# Designing a minibinder against a cupin domain

The target is a cupin domain-containing protein from Chromatiaceae, and the binder is an 87-residue miniprotein.

Target sequence: MRIERITSSGEPEPVLYDQAHDEWVLLLSGEARLEIAGETIALSRGDYLFIPAHTPHRVLQTSAEPTSAEPGCTCTWLAIHLEA

Starting binder: QIRETIDPDDVRPLKEVDSSELVRHIRSLIDDRVEKGGKYKKINLDSSDDFARLYRRPPFRVLFRLIESIAKESGLSPLIFELPENQ

The predicted pose of the binder on its target:
Amino acid sequence: MRIERITSSGEPEPVLYDQAHDEWVLLLSGEARLEIAGETIALSRGDYLFIPAHTPHRVLQTSAEPTSAEPGCTCTWLAIHLEA
Amino acid sequence: QIRETIDPDDVRPLKEVDSSELVRHIRSLIDDRVEKGGKYKKINLDSSDDFARLYRRPPFRVLFRLIESIAKESGLSPLIFELPENQ
């Protein structure tokens, strides 16, 4: 099990992720749009979802909440990689 | 973006839980949701129904304490949920 805290700027990641393991991801602050297997999902603070292994995904858009707590950041994520 | 790996040995709630048991419990909840509705359906932890389901499983109490700790270290407002003390 590997745990990451991910802090997004206002720029979406240029890379499509396609991992050999399952991932549980929680949006701790901000708002985001995610593409998973070609499907777009809008996320708000407190939303989590499961990304199965071998599922292409990428962040399309991030934005700070109207009352953003941190300058220069749009989103904070908690990712739990459920490795072997 | 900035990615920071969190060492489980540095997070006291995770030191006290078998990580393979936690992984199994997270996967069981996710599998149930996939079977019932949407392949990539999101769940909100601030929802009282979703929170009540997750909270009653002991390994998720550790997960919630981890989430609260990470939010506090990041200067973020905690998610709106409370653990019942006598349930």
């Amino acid at each position: 099990m590997r745990i990451e805290r991910i802090t997004s700027s206002g720029e979406p990641e240029p890379v499509l992720y396609d991992q050999a393991h399952d991932e549980w991801v929680l949006l701790l602050s901000g708002e985001a749009r995610l593409e998973i297997a070609g499907e777009t999902i809008a996320l708000s603070r407190g939303d989590y979802l499961f990304i199965p292994a071998h599922t292409p995904h990428r962040v399309l858009q991030t934005s700070a909440e109207p009352t953003s707590a941190e300058p220069g950041c749009t989103c904070t994520w908690l990712a739990i990689h459920l490795e072997a | 973006q900035i990615r920071e790996t969190i060492d489980p040995d540095d997070v006291r709630p995770l030191k006290e839980v078998d990580s393979s048991e936690l992984v199994r419990h997270i996967r069981s909840l996710i599998d149930d949701r996939v079977e019932k509705g949407g392949k990539y359906k999101k769940i909100n932890l601030d929802s009282s129904d979703d929170f009540a389901r997750l909270y009653r499983r002991p390994p998720f109490r550790v997960l919630f304490r981890l989430i609260e700790s990470i939010a506090k270290e990041s200067g973020l407002s905690p998610l709106i949920f409370e653990l019942p003390e006598n349930q």

All structures and outcomes here are computed, and none has been checked by experiment.

## The site

The site is built mostly from the target's β-strands, and the starting binder meets it in three ways. Its N-terminal strand pairs with target residues I3 to T7. Its second and fourth helices cover a hydrophobic surface that includes target W24, L26, F50 and L82. A loop around binder residues 40 to 46 runs along the target from I41 to Y48. Charged target residues, including R5, D22, R45 and D47, offer partners for salt bridges.

Each candidate carries one or more replacements in the binder and is compared with the template, meaning the best design so far.

## E4N

In silico, E4N should leave affinity for the target about where it is. E4, in the binder's strand, makes both a backbone hydrogen bond and a salt bridge with target R5. Asparagine keeps the backbone bond but gives up the charge pair, which suggests that this salt bridge is dispensable on its own. The starting design remains the template.

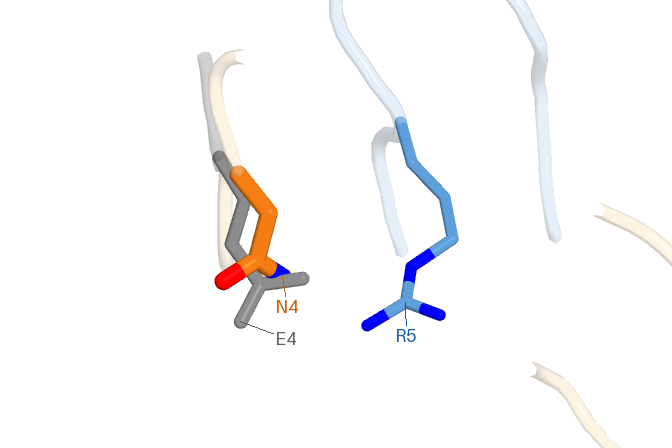
E4N beside target R5, with the old side chain gray, the new one orange and target residues blue. Each close-up shows one of several predicted models, with close polar atoms joined by dashes; the description keeps to bonds found in a majority of the models.

## E4D + P78Y

Engineered into the template, E4D + P78Y is predicted to loosen binding greatly. The candidate has no reliable placement on the target, so only the old contacts can guide us: binder E4 pairs with target R5, and the backbone of binder loop residue P78 hydrogen-bonds to target R45. Aspartate shortens the acid's reach, while tyrosine exchanges a rigid ring for a bulky aromatic group. The tolerance of E4N casts some suspicion on P78Y, but aspartate may have a cost of its own. Neither is kept.

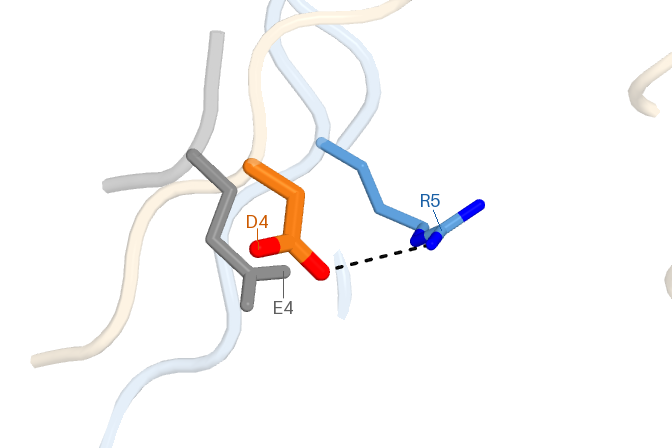
E4D shown with target R5.

## I2M + R3F + S74N

The predicted affinity of I2M + R3F + S74N comes out far behind the template's, and the complex cannot be modelled with confidence. In the template's strand, I2 bonds through its backbone to target T7, while R3 forms a salt bridge with target E4, packs against I6 and hydrogen-bonds to Y17. Binder S74, in the fourth helix, hydrogen-bonds to target R5. Phenylalanine can supply neither of R3's polar interactions, a plausible cause, though three simultaneous replacements cannot establish it. All are discarded.

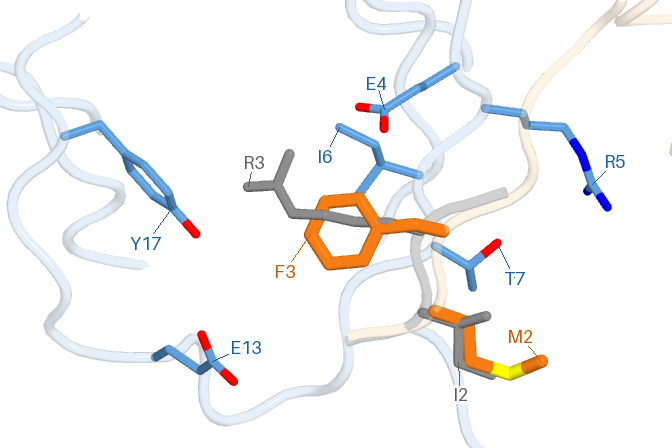
R3F and I2M near target E4, R5, I6, T7 and Y17.

## F51Y

F51Y leaves the design an equally good binder, as far as the prediction can tell. Position 51 lies in the binder's third helix, and neither ring makes lasting contact with the target, so the added hydroxyl has no partner there. Binder I67 gains a contact with target W24 without evident benefit. The template is unchanged.

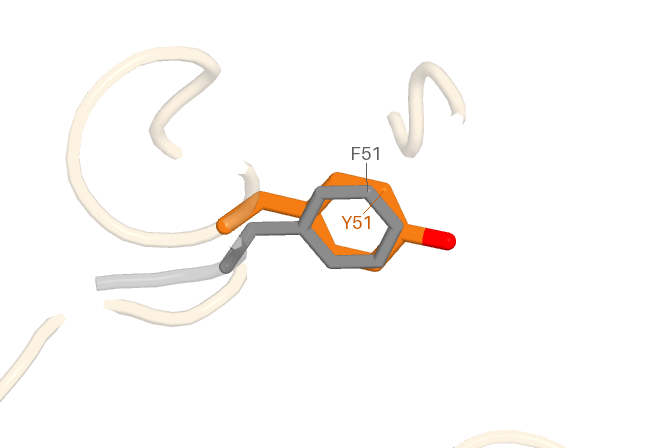
F51Y, with no target residue near enough to be drawn.

## E4N + K42L

Evaluating E4N + K42L suggests much poorer binding, with no dependable model of the complex. Because E4N alone is tolerated, the likely cause is K42L, by itself or in combination. Binder K42 sits in the loop, where it hydrogen-bonds to the backbone of target A42, lies against L43 and D47, and forms a salt bridge with D47. Leucine could provide packing, but neither the charge nor a side-chain hydrogen bond. The pair is dropped.

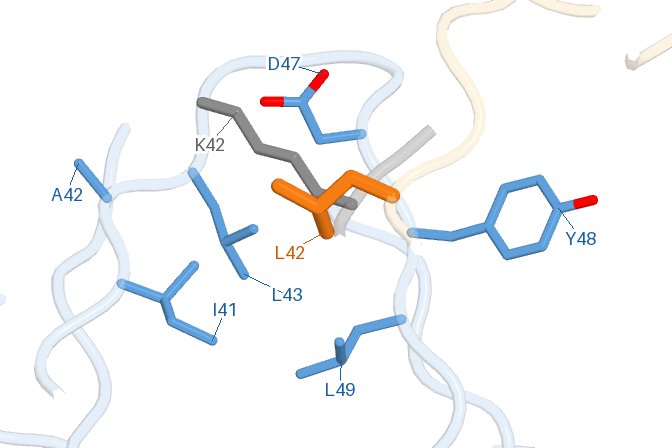
K42L among target I41, A42, L43 and D47.

## K42R

Within the binder, K42R decreases predicted affinity and leaves the binding mode uncertain. Arginine retains the positive charge facing target D47, so charge alone appears insufficient. Lysine's compact amino group may fit between target D47 and the A42 backbone in a way that the broad guanidinium group cannot. Lysine stays.

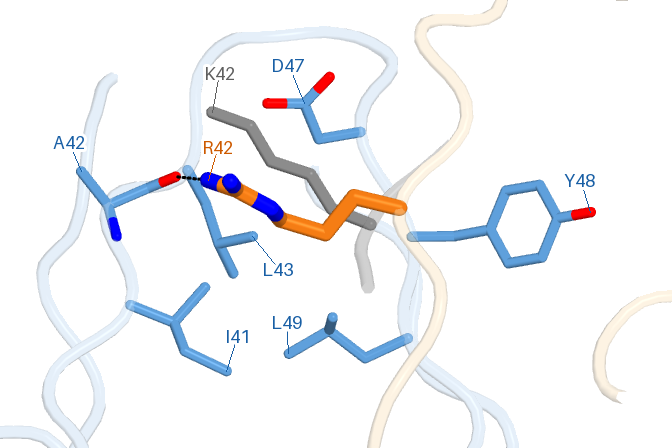
K42R beside target A42, L43 and D47.

## R27I + L76R

In silico, R27I + L76R should lower affinity sharply, and no trustworthy complex emerges. R27, in the binder's second helix, forms a salt bridge with target D22 and both packs against L82 and bonds to its backbone. Binder loop residue L76 rests on target L28, S29 and T76. The candidate removes a charge from a paired position and adds one to a packing position, and either could be costly. The template stands.

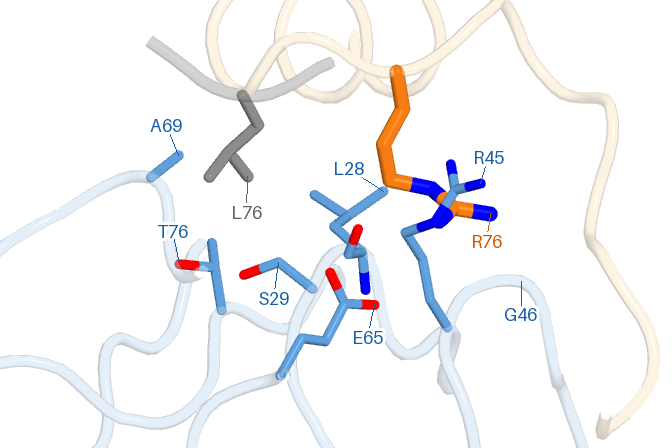
L76R, laid onto the earlier design's pose, near target L28, S29 and T76.

## L14I

Introduced into the template, L14I roughly preserves predicted binding. L14, in the binder's first helix, packs against target I3, whereas isoleucine only grazes M1 and I3. Elsewhere, binder K42 picks up a contact with target I41. The exact shape of this hydrophobic side chain seems to matter little, and leucine is retained.

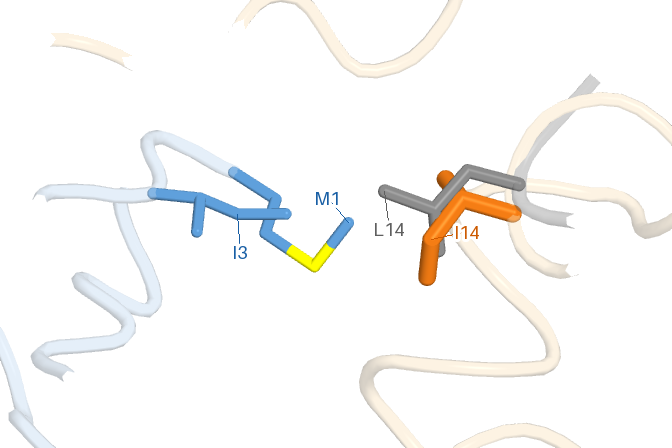
L14I next to target M1 and I3.

## R27Q + L54K

The computed affinity of R27Q + L54K falls far behind the template's, and the binder's position becomes uncertain. Glutamine at binder position 27 can donate hydrogen bonds but cannot form the salt bridge with target D22. L54K puts a charge in the third helix, where leucine packs against target Y48. This is a second large loss involving R27, but again another replacement could be responsible. Neither is adopted.

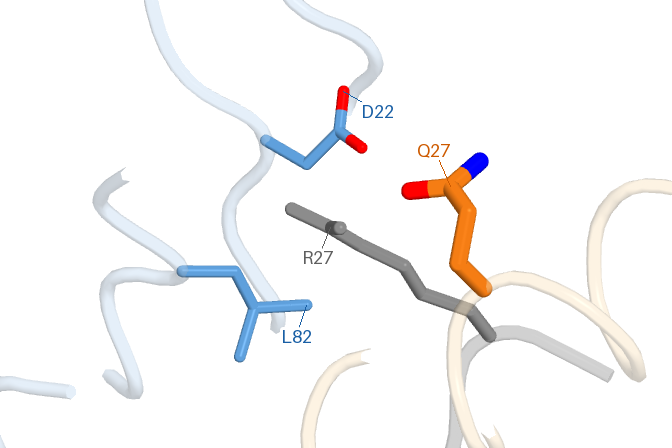
R27Q with target D22 and L82.

## I30Q

I30Q makes the design a stronger binder in the prediction. Isoleucine at this position of the binder's second helix packs against target F50, and so does glutamine, so the contacts do not explain the gain. One possibility is that glutamine's methylene groups cover the ring while its amide suits the solvent at the edge of the patch. I30Q enters the template.

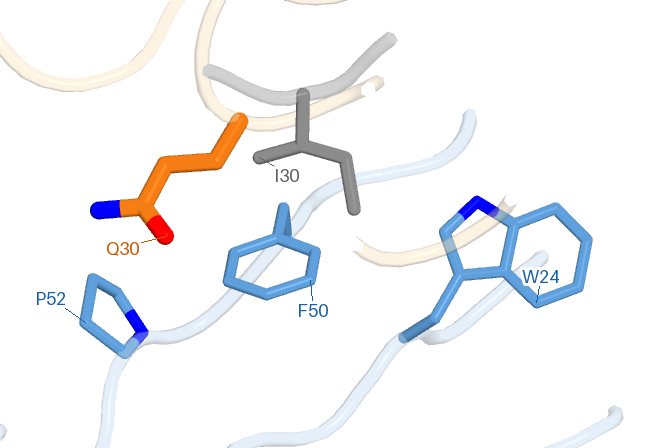
I30Q near target W24, F50 and P52.

## L29K + K42R + N44P

Evaluating L29K + K42R + N44P suggests far poorer binding, without a credible bound structure. K42R is already unfavorable alone. In addition, L29K places a charge where the binder's second helix packs against target W24 and Y48. N44P removes a loop side chain that hydrogen-bonds to target D47, and it restricts the backbone. Their separate costs are unknown, and all three are set aside.

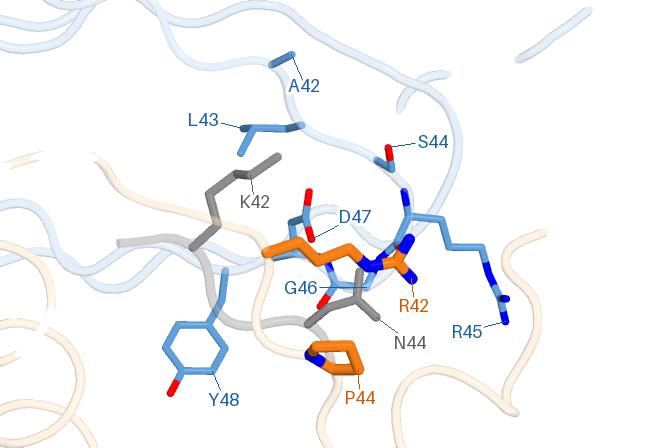
K42R and N44P, laid onto the earlier design's pose, along target A42 to Y48.

## E73D

Within the binder, E73D does not appreciably alter predicted affinity. E73, in the fourth helix, forms a salt bridge with target R5 in the starting design but only brushes it in the present template. Aspartate does the same, so shortening the side chain has little to disturb. Binder L54 loses its contact with target Y48 at no clear cost. Glutamate stays.

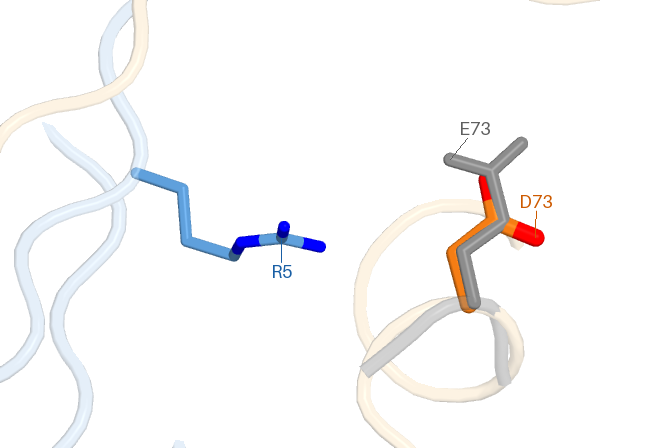
E73D beside target R5.

## I26L + R27E + L76W

In silico, I26L + R27E + L76W should lower affinity greatly, and the complex is no longer reliably modelled. Binder I26 packs against target W24, I80 and L82. In this template, binder R27 pairs with target D22, packs against F50 and L82, and bonds to the backbones of L82 and E83. Glutamate would face D22 with a like charge, making repulsion a reasonable explanation. The altered branching at position 26, or a large tryptophan beside target L28 and S29, could also contribute. None is carried forward.

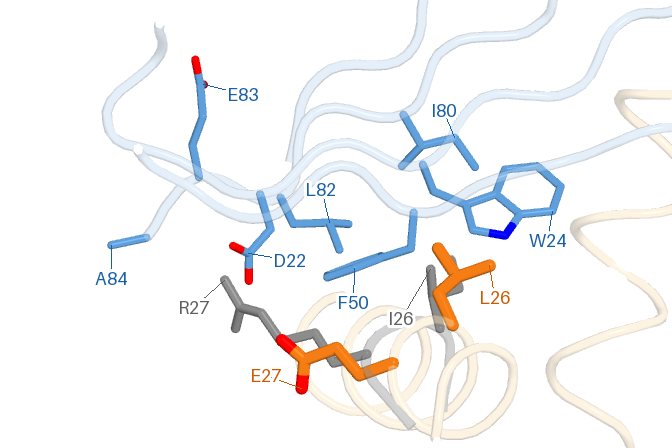
I26L and R27E among target D22, W24, F50, I80 and L82.

## N44S

Engineered into the template, N44S is predicted to tighten binding. Asparagine in the binder's loop hydrogen-bonds to target D47 and the R45 backbone and touches G46, while serine keeps only the D47 bond. Binder Y40 trades target I41 for A37, and two other contacts disappear: binder Q1 with target Y17, and binder L45 with target L26. The gain is therefore not a matter of adding contacts. A small hydroxyl may simply serve D47 with less strain in the loop. N44S joins the template.

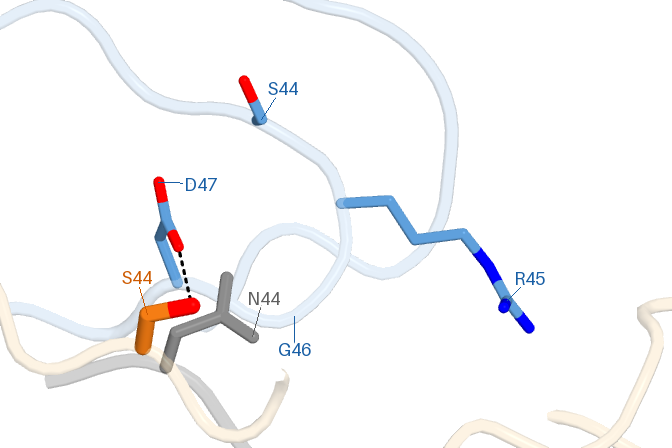
N44S beside target R45, G46 and D47.

## I2Q + I43H + S74D

The predicted affinity of I2Q + I43H + S74D comes out ahead of the template's. Binder Q2 preserves the backbone bond to target T7, and H43, in the loop, preserves both the backbone bond and the packing with target Y48. The clearest change is at binder position 74, where aspartate packs against target R5 and turns serine's hydrogen bond into a salt bridge.

Other contacts shift too: binder R33 reaches target P52, binder R27 bonds to the target E83 backbone, and binder L29 leaves target Y48. The new charge pair is an attractive explanation, but no candidate isolates it. All three replacements pass into the template.

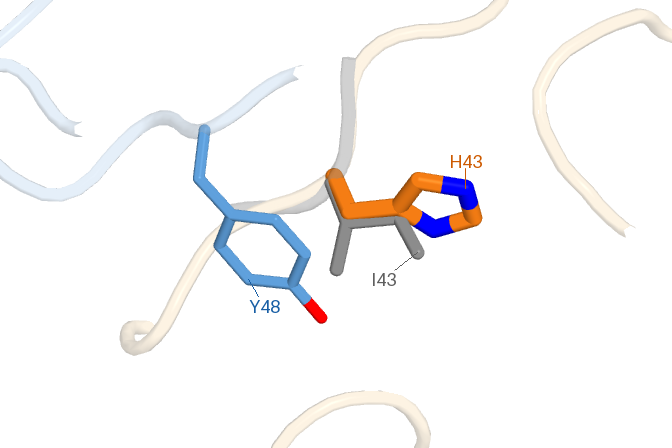
I43H against target Y48.

## S20A + I67V

S20A + I67V yields a stronger binder in the model. Position 20 has no persistent target contact with either residue, although alanine may stabilize the binder's second helix. In the fourth helix, I67 packs against target L26, and the smaller valine touches both L26 and W24. Elsewhere, binder L14 gains target M1, the binder P78 backbone bonds to target R45, and binder L54 leaves target Y48. Helix stability, closer packing or both could underlie the gain, and the pair is adopted.

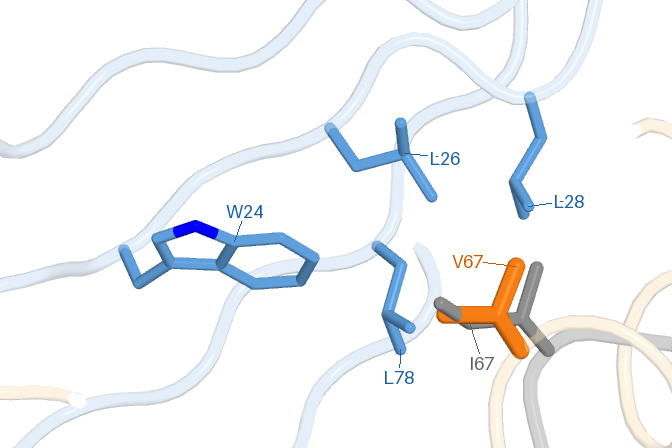
I67V near target W24, L26, L28 and L78.

## R27M

Evaluating R27M suggests poorer binding. Methionine still packs against target F50 and L82 and touches D22, but it loses arginine's salt bridge with D22 and hydrogen bond to the E83 backbone. With position 27 changed alone, we can infer that the charged head contributes beyond the packing of the chain, consistent with the losses in the candidates carrying isoleucine, glutamine or glutamate here. Arginine stays.

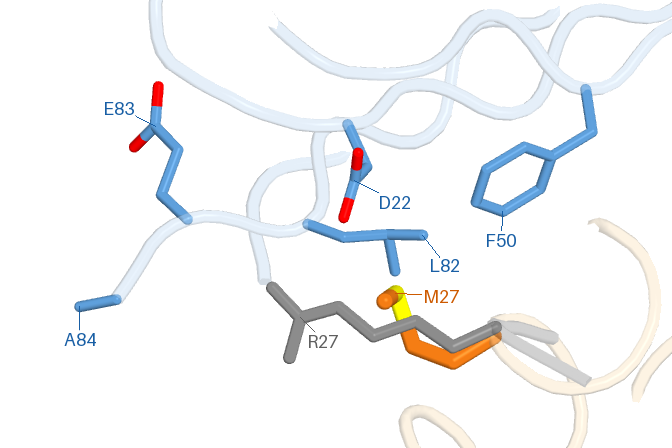
R27M among target D22, F50, L82 and E83.

## Q2I + V11R

Within the binder, Q2I + V11R leaves predicted affinity essentially unaltered. Restoring isoleucine at position 2 keeps the backbone bond to target T7, and loop position 11 has no stable target contact as valine or arginine. Binder L14 loses target M1, and binder V67 loses target W24, without a clear penalty. Unless the two replacements offset each other, glutamine at position 2 contributes little. The template is retained.

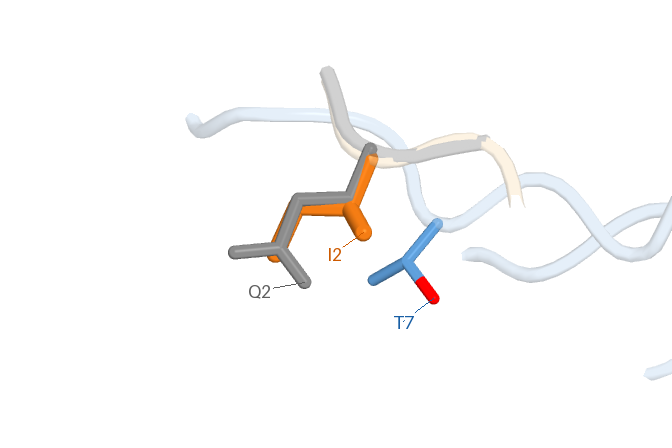
Q2I beside target T7.

## The final design

The best design carries I2Q, S20A, I30Q, I43H, N44S, I67V and S74D. Its interface is modelled with confidence, and it is predicted to bind far better than the starting design.

Final binder: QQRETIDPDDVRPLKEVDSAELVRHIRSLQDDRVEKGGKYKKHSLDSSDDFARLYRRPPFRVLFRLVESIAKEDGLSPLIFELPENQ

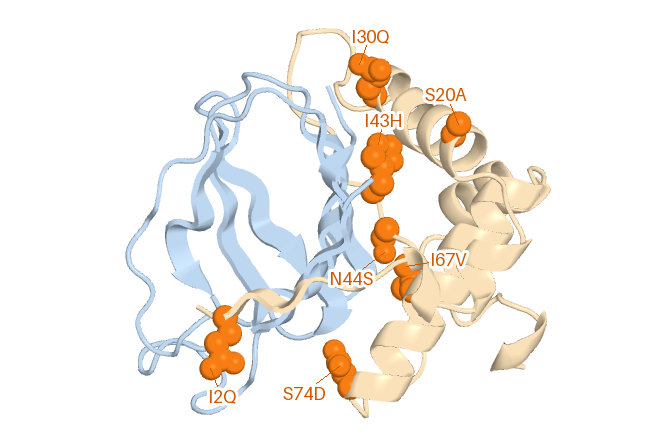
The final complex, with the target pale blue, the binder pale orange and the side chains that differ from the start as orange spheres.

## What this target wants from a binder

The predictions favor two specific basic residues in the binder: arginine at 27, reaching target D22 and the backbone near L82 and E83, and lysine at 42, joining target D47 to the A42 backbone. A small hydrogen-bonding serine at binder position 44 also suits D47, and glutamine is preferred to isoleucine at 30, against target F50. Aspartate at binder position 74, facing target R5, and valine at 67, over target W24 and L26, belong to favorable combinations, though neither is tested alone.

These residues surround a largely hydrophobic contact. In the final model, binder V23, I26, L29, L45, L63 and V67 cover target W24, L26, Y48, I80 and L82, while binder L76 rests on target L28. Backbone hydrogen bonds align the binder's first strand with target I3 to T7 and its loop with target G46 and Y48. Positions 2, 4 and 43, which bond through the backbone, each accept more than one side chain, as do the lightly engaged positions 14 and 73.

The predictions argue against removing the charge at binder position 27 or replacing K42, even with arginine. More tentatively, since the evidence comes from combined replacements, they discourage charges at packing positions 29, 54 and 76, proline at 44, large aromatic groups at 76 and 78, and loss of the polar contacts of binder R3.